# Mutating a nanobody against a DUF4399 domain-containing protein

The target, a DUF4399 domain-containing protein from Leptolyngbyaceae: MLMVPAGQPVPEITVDIFPDPVNGWNLQVQTANWTFAPEAVNTASNLTEGHGHLYINGEQVTRIYGEWYHLPSLPPGEHVVTVGLNANGHEMLMYEGEPIEASVTVIVPDTAANM

The starting nanobody: QVQLQESGGGLVQPGGSLRLSCTASESIFRFNRMGWYRQISGKERELVARIFSIMGRTDYSDSVKGRFTITRDNTKNTVYLQMNSLKRGDTAVYYCNARQRVGLKAEDIWGQGTQVTVSS

Structure prediction before any mutation:
Amino acid sequence: MLMVPAGQPVPEITVDIFPDPVNGWNLQVQTANWTFAPEAVNTASNLTEGHGHLYINGEQVTRIYGEWYHLPSLPPGEHVVTVGLNANGHEMLMYEGEPIEASVTVIVPDTAANM
Amino acid sequence: QVQLQESGGGLVQPGGSLRLSCTASESIFRFNRMGWYRQISGKERELVARIFSIMGRTDYSDSVKGRFTITRDNTKNTVYLQMNSLKRGDTAVYYCNARQRVGLKAEDIWGQGTQVTVSS
């Protein structure tokens, strides 16, 4: 874990989600004071660049390296989609004792068969 | 509006056990963390235990480490506090808390509180 100290710019993240016209959803990740740096993964960490970790209902499913991510189908039900910021060494970034993250909720309806 | 419903408080003898429950009206994964705070009469609210939404990491205050355990049941949107080896100094109103951070703004949601009294 890496703690971002008070008194300097703190990375910020927000997420939004949009239905994809063909299938699944398109997740939009917006940040401030942060640079996605996929080319620097596994190198020395700093507090201004790295990647995102994607969680669904608290379980990590993949990494995110940019503003847009296509989320394929999800089973019916409620899914909380969370993106947290991680440094190049894979440390979770923290501010005031909490992960720097954002969440959005997706409700996937039961698709009735067309009968 | 998210609501937190606490239960499980009561009167117990020193050395006894209680289990507190806190059920959220929405998925607990929407919060950065949930936890328990307590207010001993005449003092400020203090952290007891918390559990983070991602990966389920836990933190405890030093005064309860080894005696209290926080857990969650994701299917019931419920967080539990198992309190063992209770002492008179644990007497307090216990509050469930959920925190959601949006950007740099944090919003806290509090339960109504449940009384725990440790007395012979």

The site combined target strand residues, including Tyr55, Val80, Thr82 and Glu101, with loop residues such as Asn57, Gly58, Met92, Glu98 and Pro99. It offered hydrophobic surface alongside acidic side chains, and all three of the nanobody's binding loops (CDR1, CDR2 and CDR3) reached it.

All structures and outcomes here were computed, and none was measured experimentally. Numbering is sequential along each chain and follows no antibody scheme. Each round mutated the working design, meaning the best nanobody so far.

## Round 1

The predicted effect of Phe29Ser, Phe52Met, Ile54Trp and Met55Thr on binding was severely detrimental. In CDR1, Phe29 had rested against target Asn57, Gly58 and Val80. In CDR2, Phe52 had covered target Pro99, Ile54 had nestled among target Tyr55, Thr82, Met92 and Pro99, and Met55 had leaned on that tyrosine. The variant could not be placed reliably, perhaps because so much hydrophobic surface was reshaped at once.

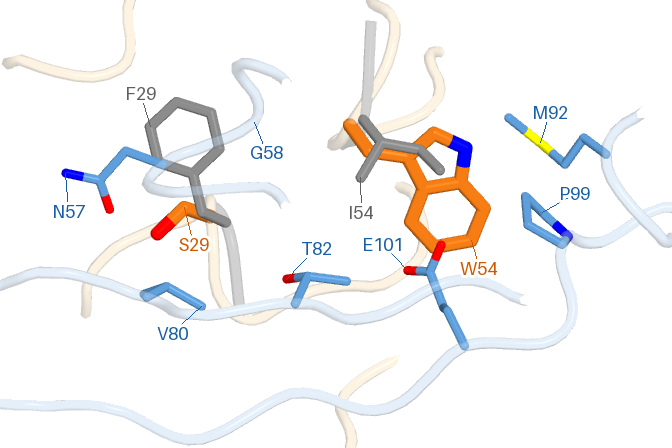
Ile54Trp and Phe29Ser are overlaid on the earlier pose near target Val80, Thr82 and Met92, with old side chains gray, new ones orange and target residues blue. Only one of the repeated predictions is pictured each time, with dashes for its possible hydrogen bonds; the text counts only contacts that most of the models share.

## Round 2

Bearing Arg33Lys and Leu104Tyr, the nanobody was predicted to bind far less strongly. Arg33 in CDR1 had formed a salt bridge with target Glu98, while Leu104 in CDR3 had lain against target Val10, Glu12 and Tyr95. Lysine kept the charge with shorter reach, and tyrosine added bulk, but without a dependable structure neither could be singled out.

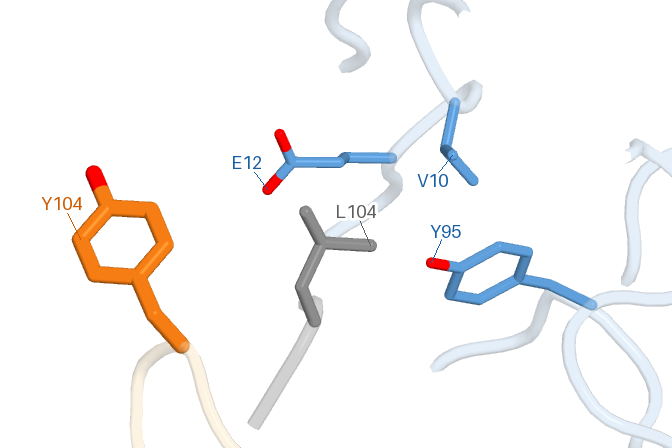
Leu104Tyr is overlaid on the earlier pose beside target Val10, Glu12 and Tyr95.

## Round 3

Binding-wise, the variant with Asn32Tyr and Ile54Arg was predicted to be greatly impaired. Asn32 in CDR1 had hydrogen-bonded to target Glu101, and Ile54 had occupied a largely nonpolar patch. No clear binding mode emerged, possibly because burying arginine's charge there would be costly.

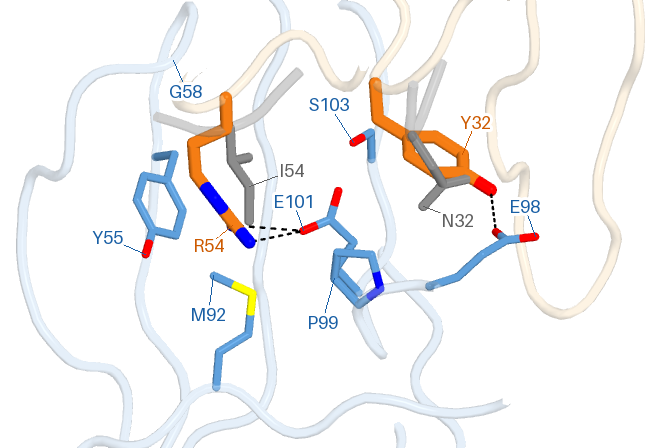
Ile54Arg and Asn32Tyr appear with target Tyr55, Met92, Pro99 and Glu101.

## Round 4

The computed effect of Ser27Ala with Arg33Tyr was strongly detrimental. Ser27 in CDR1 had only grazed target Glu78 and Val80, whereas Arg33 had paired with target Glu98. Tyrosine could not supply that charge, but the variant's position was too uncertain to show whether this mattered.

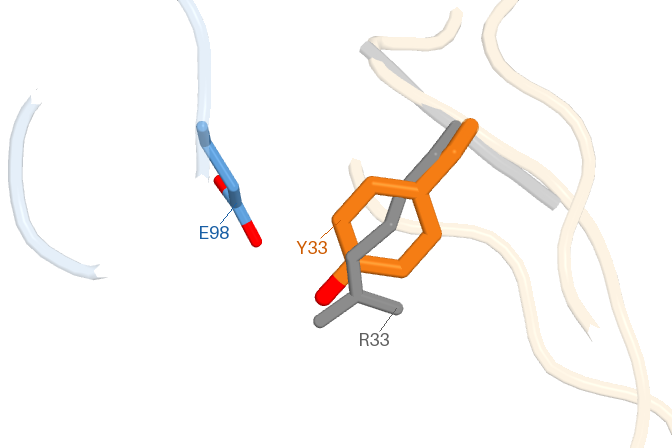
Arg33Tyr is overlaid on the earlier pose next to target Glu98.

## Round 5

With Met55Glu and Leu104Lys, the nanobody was predicted to bind more strongly. Glu55 kept methionine's packing against target Tyr55 and its backbone hydrogen bond to target Gly58, and added a hydrogen bond to the tyrosine. Lys104 exchanged leucine's packing for a salt bridge with target Glu12.

Elsewhere, binder Arg57 gained contact with target Met92, while binder Arg101 lost its salt bridge to target Glu96. The new polar pairings plausibly outweighed the losses, and this variant became the working design.

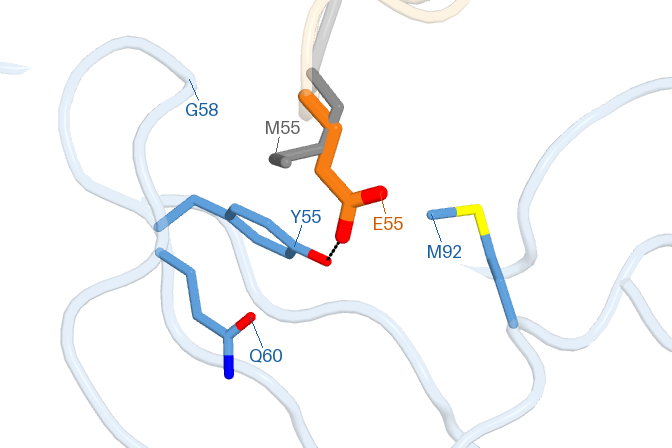
Met55Glu is shown with target Tyr55, Gly58, Gln60 and Met92.

## Round 6

In predicted binding, the variant carrying Ser27Asn, Phe29Glu, Phe52Gln and Ser53Thr was badly impaired. The serines had made only glancing contacts, but Phe29 and Phe52 had covered target Val80 and Pro99, respectively. Replacing both rings with polar groups may explain why no convincing complex formed.

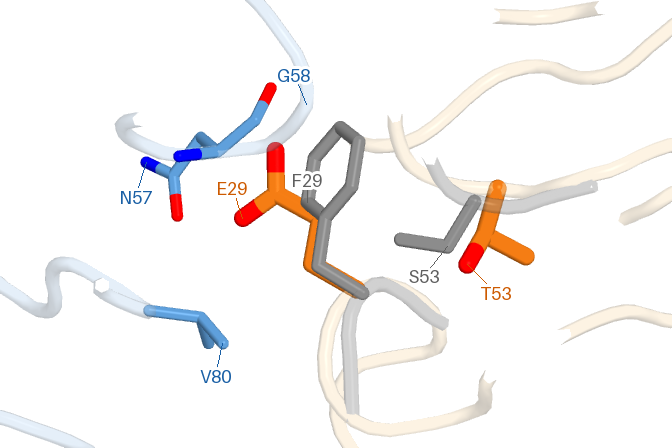
Phe29Glu and Ser53Thr are overlaid on the earlier pose near target Asn57, Gly58 and Val80.

## Round 7

The modelled effect of Ile54Val and Glu55Gln on binding was detrimental. Valine, a carbon shorter than isoleucine, still met target Tyr55 and Thr82 but no longer reached Met92 or Pro99. Gln55 kept its packing and backbone bond but lost the hydrogen bond to target Tyr55, and binder Arg57 parted from target Met92. Either mutation could have contributed, showing that even conservative changes can thin an interface.

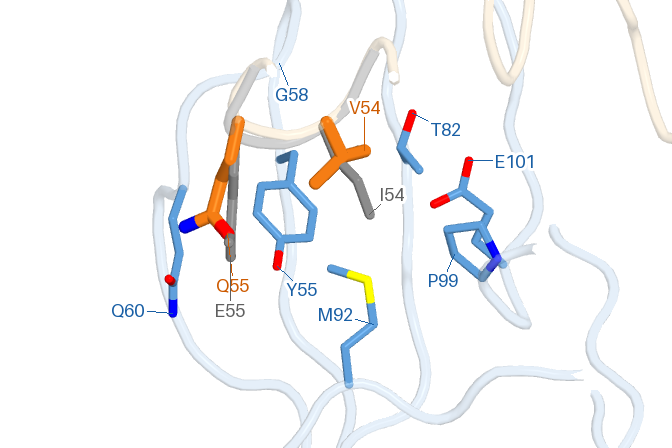
Ile54Val and Glu55Gln appear with target Tyr55, Thr82, Met92 and Pro99.

## Round 8

Bearing Ile54Phe and Lys104Arg, the nanobody was expected to bind much more weakly. It had no trustworthy placement on the target. Arginine preserved the charge that Lys104 had offered target Glu12, so the likelier problem was a rigid ring crowding the space that Ile54 had filled.

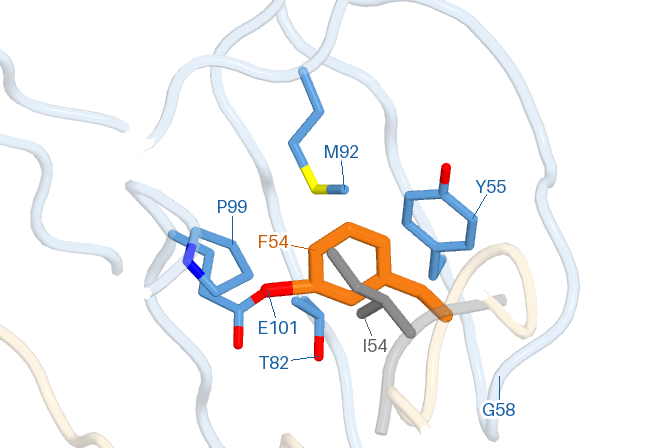
Ile54Phe is shown among target Tyr55, Thr82, Met92 and Pro99.

## Round 9

Binding-wise, the variant with Phe29Lys and Ser53Gly was computed to be greatly impaired. Lysine put a charge where Phe29 had covered target Val80. Ser53 in CDR2 had merely brushed target Gly58, but glycine may have loosened the loop. No reliable structure was available to distinguish these possibilities.

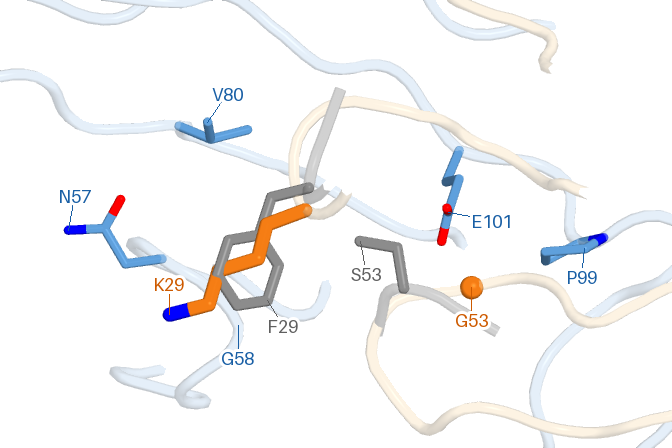
Phe29Lys and Ser53Gly appear with target Asn57, Gly58 and Val80.

## Round 10

The predicted effect of Arg30Gly and Ile54Leu was highly detrimental. Glycine removed the CDR1 side chain that had formed a salt bridge with target Glu78. Leucine matched Ile54 in size but branched differently, perhaps fitting less well between target Tyr55 and Pro99. Either change could have left the binding mode unresolved.

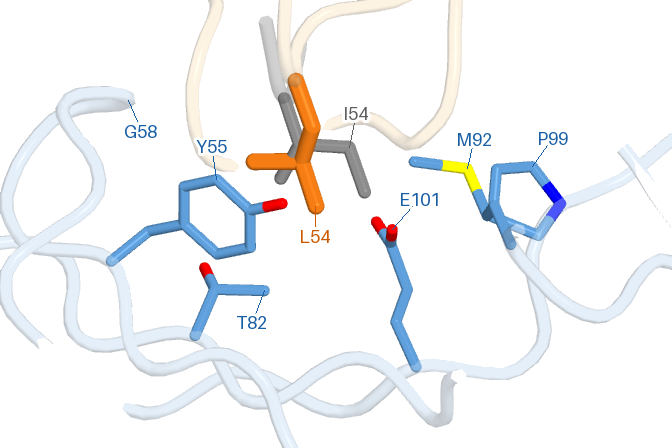
Ile54Leu is shown with target Tyr55, Thr82, Met92 and Pro99.

## Round 11

Carrying Ile54Pro and Lys104Val, the nanobody was predicted to bind far less strongly. No credible complex emerged. Proline restricts the backbone and probably could not reproduce Ile54's packing, while valine lacked the charge to pair with target Glu12.

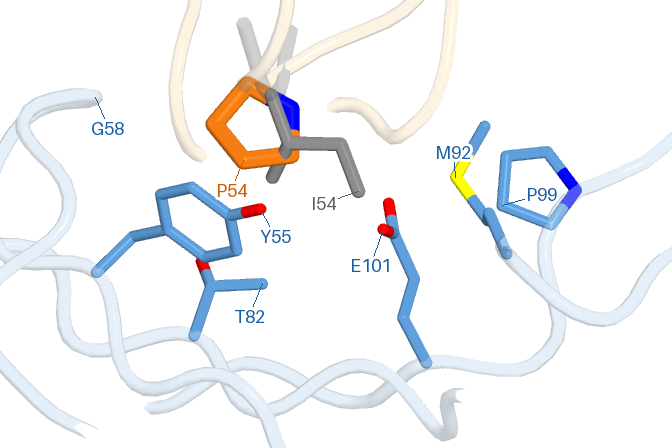
Ile54Pro appears among target Tyr55, Thr82, Met92 and Pro99.

## Round 12

In modelled binding, the variant with Arg30Tyr and Arg33Lys was severely impaired. The arginines had paired with target Glu78 and Glu98, respectively. Removing one charge and shortening the other's reach may have unsettled CDR1, although the new contacts could not be determined.

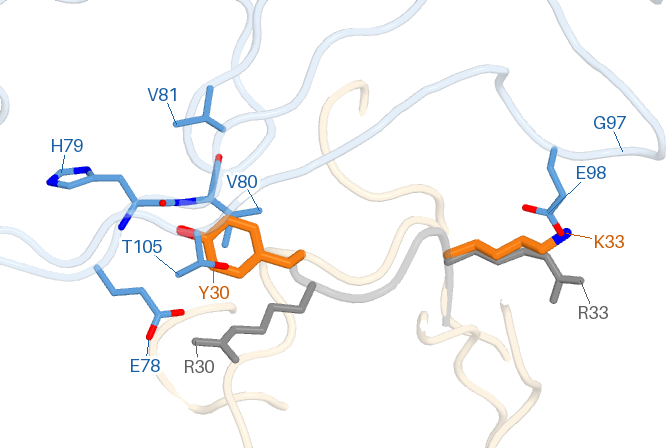
Arg30Tyr and Arg33Lys are overlaid on the earlier pose near target Glu78, Val80 and Glu98.

## Round 13

The predicted effect of Arg33Tyr and Ser53Arg on binding was favorable. Where serine had hardly reached the target, Arg53 formed a salt bridge with target Glu101 and a hydrogen bond to target Ser103. Tyr33 still lay against target Glu98, which lost its salt bridge from Arg33 but gained one from binder Arg101. Binder Asn32 lost its hydrogen bond to target Glu101, and binder Ile54 traded contact with target Pro99 for Glu101.

Both mutations entered the working design. Arg33Tyr had also been part of the steep decline in round 4, so its value apparently depended on the surrounding sequence.

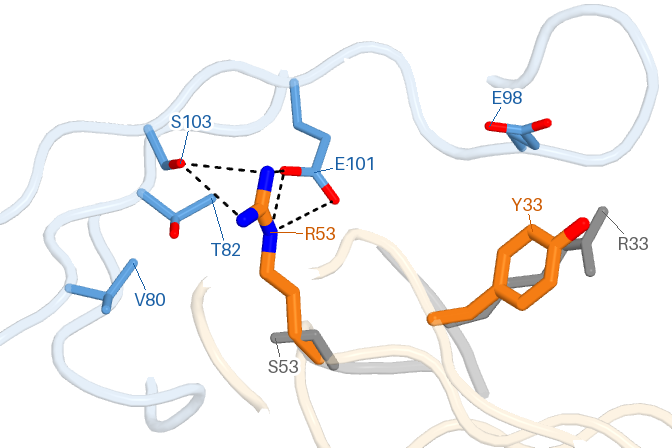
Ser53Arg and Arg33Tyr are shown with target Glu98, Glu101 and Ser103.

## Round 14

Bearing Asn32Ser and Lys104Leu, the nanobody was predicted to bind with roughly unchanged strength. Ser32, like asparagine, only skimmed the target, and Leu104 gave up the salt bridge to target Glu12. Binder Ile54 regained target Pro99, while binder Glu55 lost its hydrogen bond to target Tyr55. Those polar contacts therefore seemed dispensable here. The round 13 design was retained.

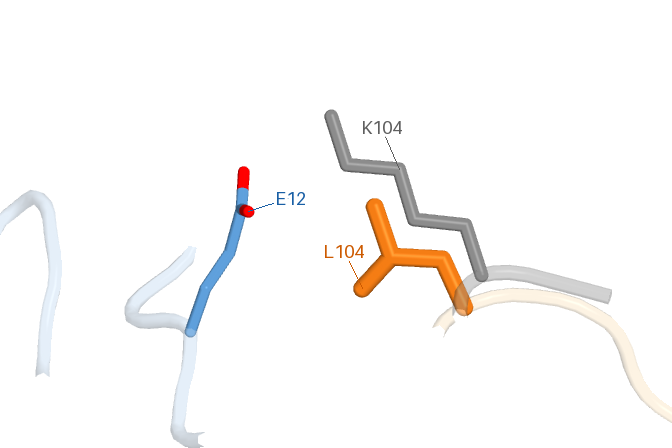
Lys104Leu appears beside target Glu12.

## Round 15

Binding-wise, the variant with Arg30Tyr and Tyr33Asp was predicted to be heavily impaired. It found no settled position. Tyr30 could not replace the salt bridge to target Glu78, and Asp33 brought a negative charge where a ring had rested on target Glu98, probably causing repulsion.

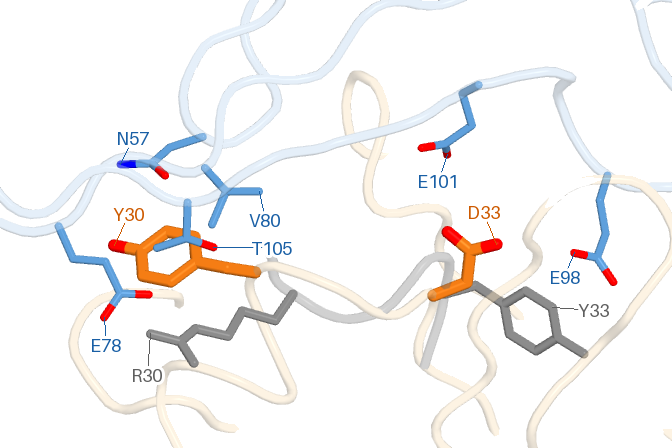
Arg30Tyr and Tyr33Asp are overlaid on the earlier pose near target Glu78, Glu98 and Glu101.

## Round 16

The computed effect of Arg50Tyr and Lys104Leu was strongly detrimental. Arg50 in CDR2 had hydrogen-bonded to the backbone of target Gly97, which tyrosine scarcely reached. Leu104 lost the pairing with target Glu12 and made no lasting contact. Since Lys104Leu had been tolerated in round 14, losing Arg50 was the more probable cause.

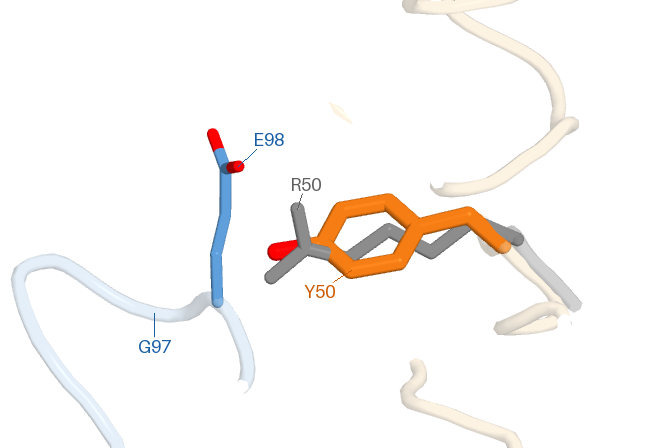
Arg50Tyr is shown with target Gly97 and Glu98.

## Round 17

With Asn32Ser and Arg53Ser, the nanobody was expected to bind less strongly. Ser53 surrendered the bonds to target Glu101 and Ser103 for a faint touch on Gly58, and binder Ile54 also lost contact with that glutamate. Ser32 stayed peripheral and had been tolerated in round 14, suggesting that the decline came from removing Arg53.

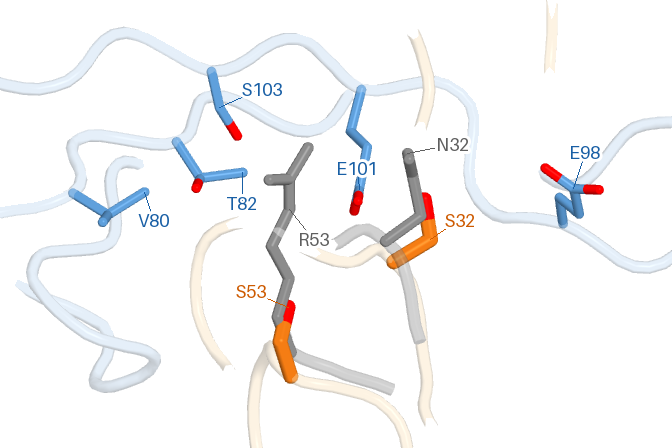
Arg53Ser and Asn32Ser appear with target Glu98, Glu101 and Ser103.

## Round 18

In predicted binding, the variant carrying Ser27Tyr, Asn32Ser, Arg57Met and Gln100Lys was improved. Tyr27 turned a glancing contact into packing against target Asn57, Glu78 and Val80, with a hydrogen bond to the asparagine. In CDR2, Arg57 had rested on target Met1, whereas Met57 also reached target Met92 and Pro99. Binder Ile54 regained that proline, and binder Glu55 lost its hydrogen bond to target Tyr55.

Ser32 remained marginal, and neither glutamine nor lysine at CDR3 position 100 engaged the target steadily. Broader packing by Tyr27 and Met57 was the likeliest explanation, though neither was tested alone. All four mutations entered the working design.

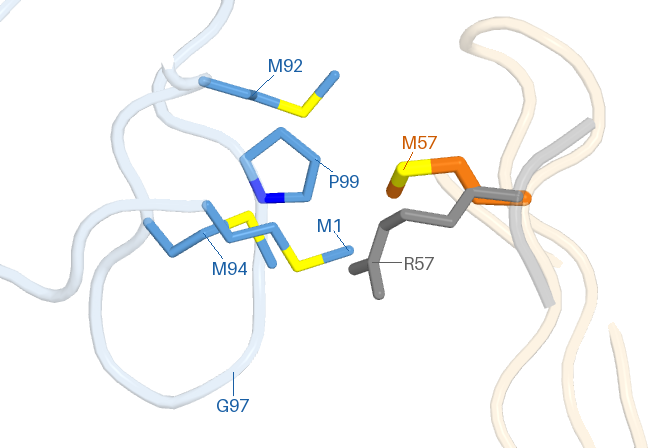
Arg57Met is shown with target Met1, Met92 and Pro99.

## Round 19

The predicted effect of Ser32Arg and Tyr33Thr on binding was detrimental. Unlike serine, Arg32 formed salt bridges with target Glu98 and Glu101 and hydrogen bonds to the target backbone at Pro99 and Glu101. However, Thr33 lost tyrosine's contact with target Glu98, and binder Arg101 lost its salt bridge there. Binder Glu55 and Met57 also stopped packing against target Tyr55 and Met1, respectively. The new bonds apparently did not repay these wider losses.

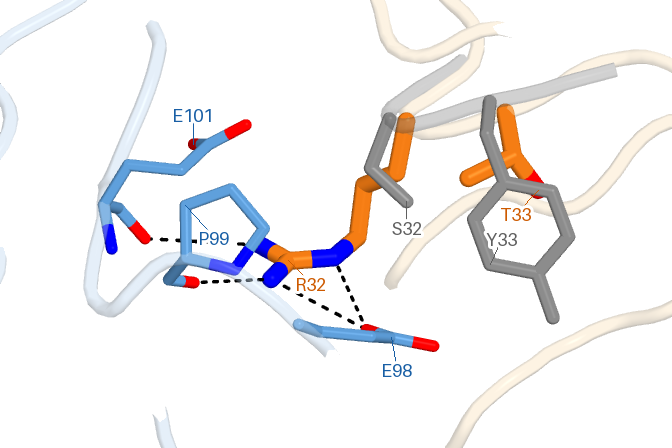
Ser32Arg and Tyr33Thr appear with target Glu98, Pro99 and Glu101.

## The resulting design

The best design overall came from round 18: QVQLQESGGGLVQPGGSLRLSCTASEYIFRFSYMGWYRQISGKERELVARIFRIEGMTDYSDSVKGRFTITRDNTKNTVYLQMNSLKRGDTAVYYCNARKRVGKKAEDIWGQGTQVTVSS

It carried Ser27Tyr, Asn32Ser, Arg33Tyr, Ser53Arg, Met55Glu, Arg57Met, Gln100Lys and Leu104Lys. Its predicted binding was far better than that of the starting nanobody, and its interface was modelled with confidence.

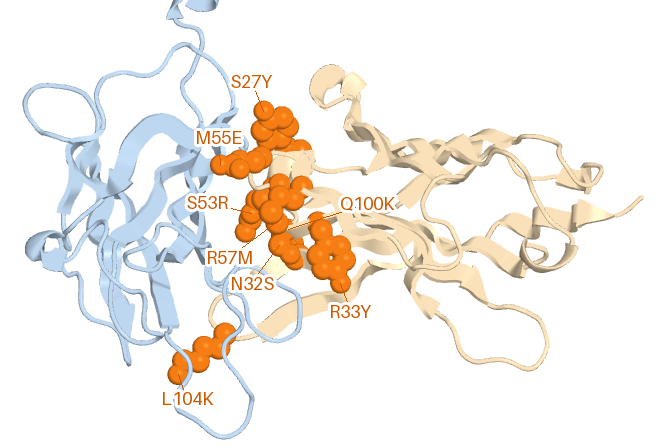
The whole final complex shows the target in pale blue and the nanobody in pale orange, with side chains that differ from the start as orange spheres.

## What this target wants from a binder

The predictions favored a closely fitted hydrophobic center. Binder Ile54 sat among target Tyr55, Thr82, Met92 and Pro99, supported by binder Phe52 and Met57, while binder Phe29 and Tyr27 covered the surface around target Asn57 and Val80. Binder Glu55 lay against target Tyr55, with its backbone bonded to target Gly58.

Around that center, the predictions favored long, basic side chains. Binder Arg30 paired with target Glu78, Arg53 with target Glu101 and Ser103, Arg50 with the backbone of target Gly97, and Arg99 and Arg101 with target Glu98. Binder Tyr33 suited that last glutamate in designs that also carried Arg53. A small residue sufficed at binder position 32, and the pairing of Lys104 with target Glu12 appeared optional.

The predictions argued against replacing Ile54, making Phe29 or Phe52 polar, removing the arginines at positions 30, 50 or 53, and placing an acidic or small residue at position 33. Because mutations always came in groups, these preferences remain inferences about individual positions.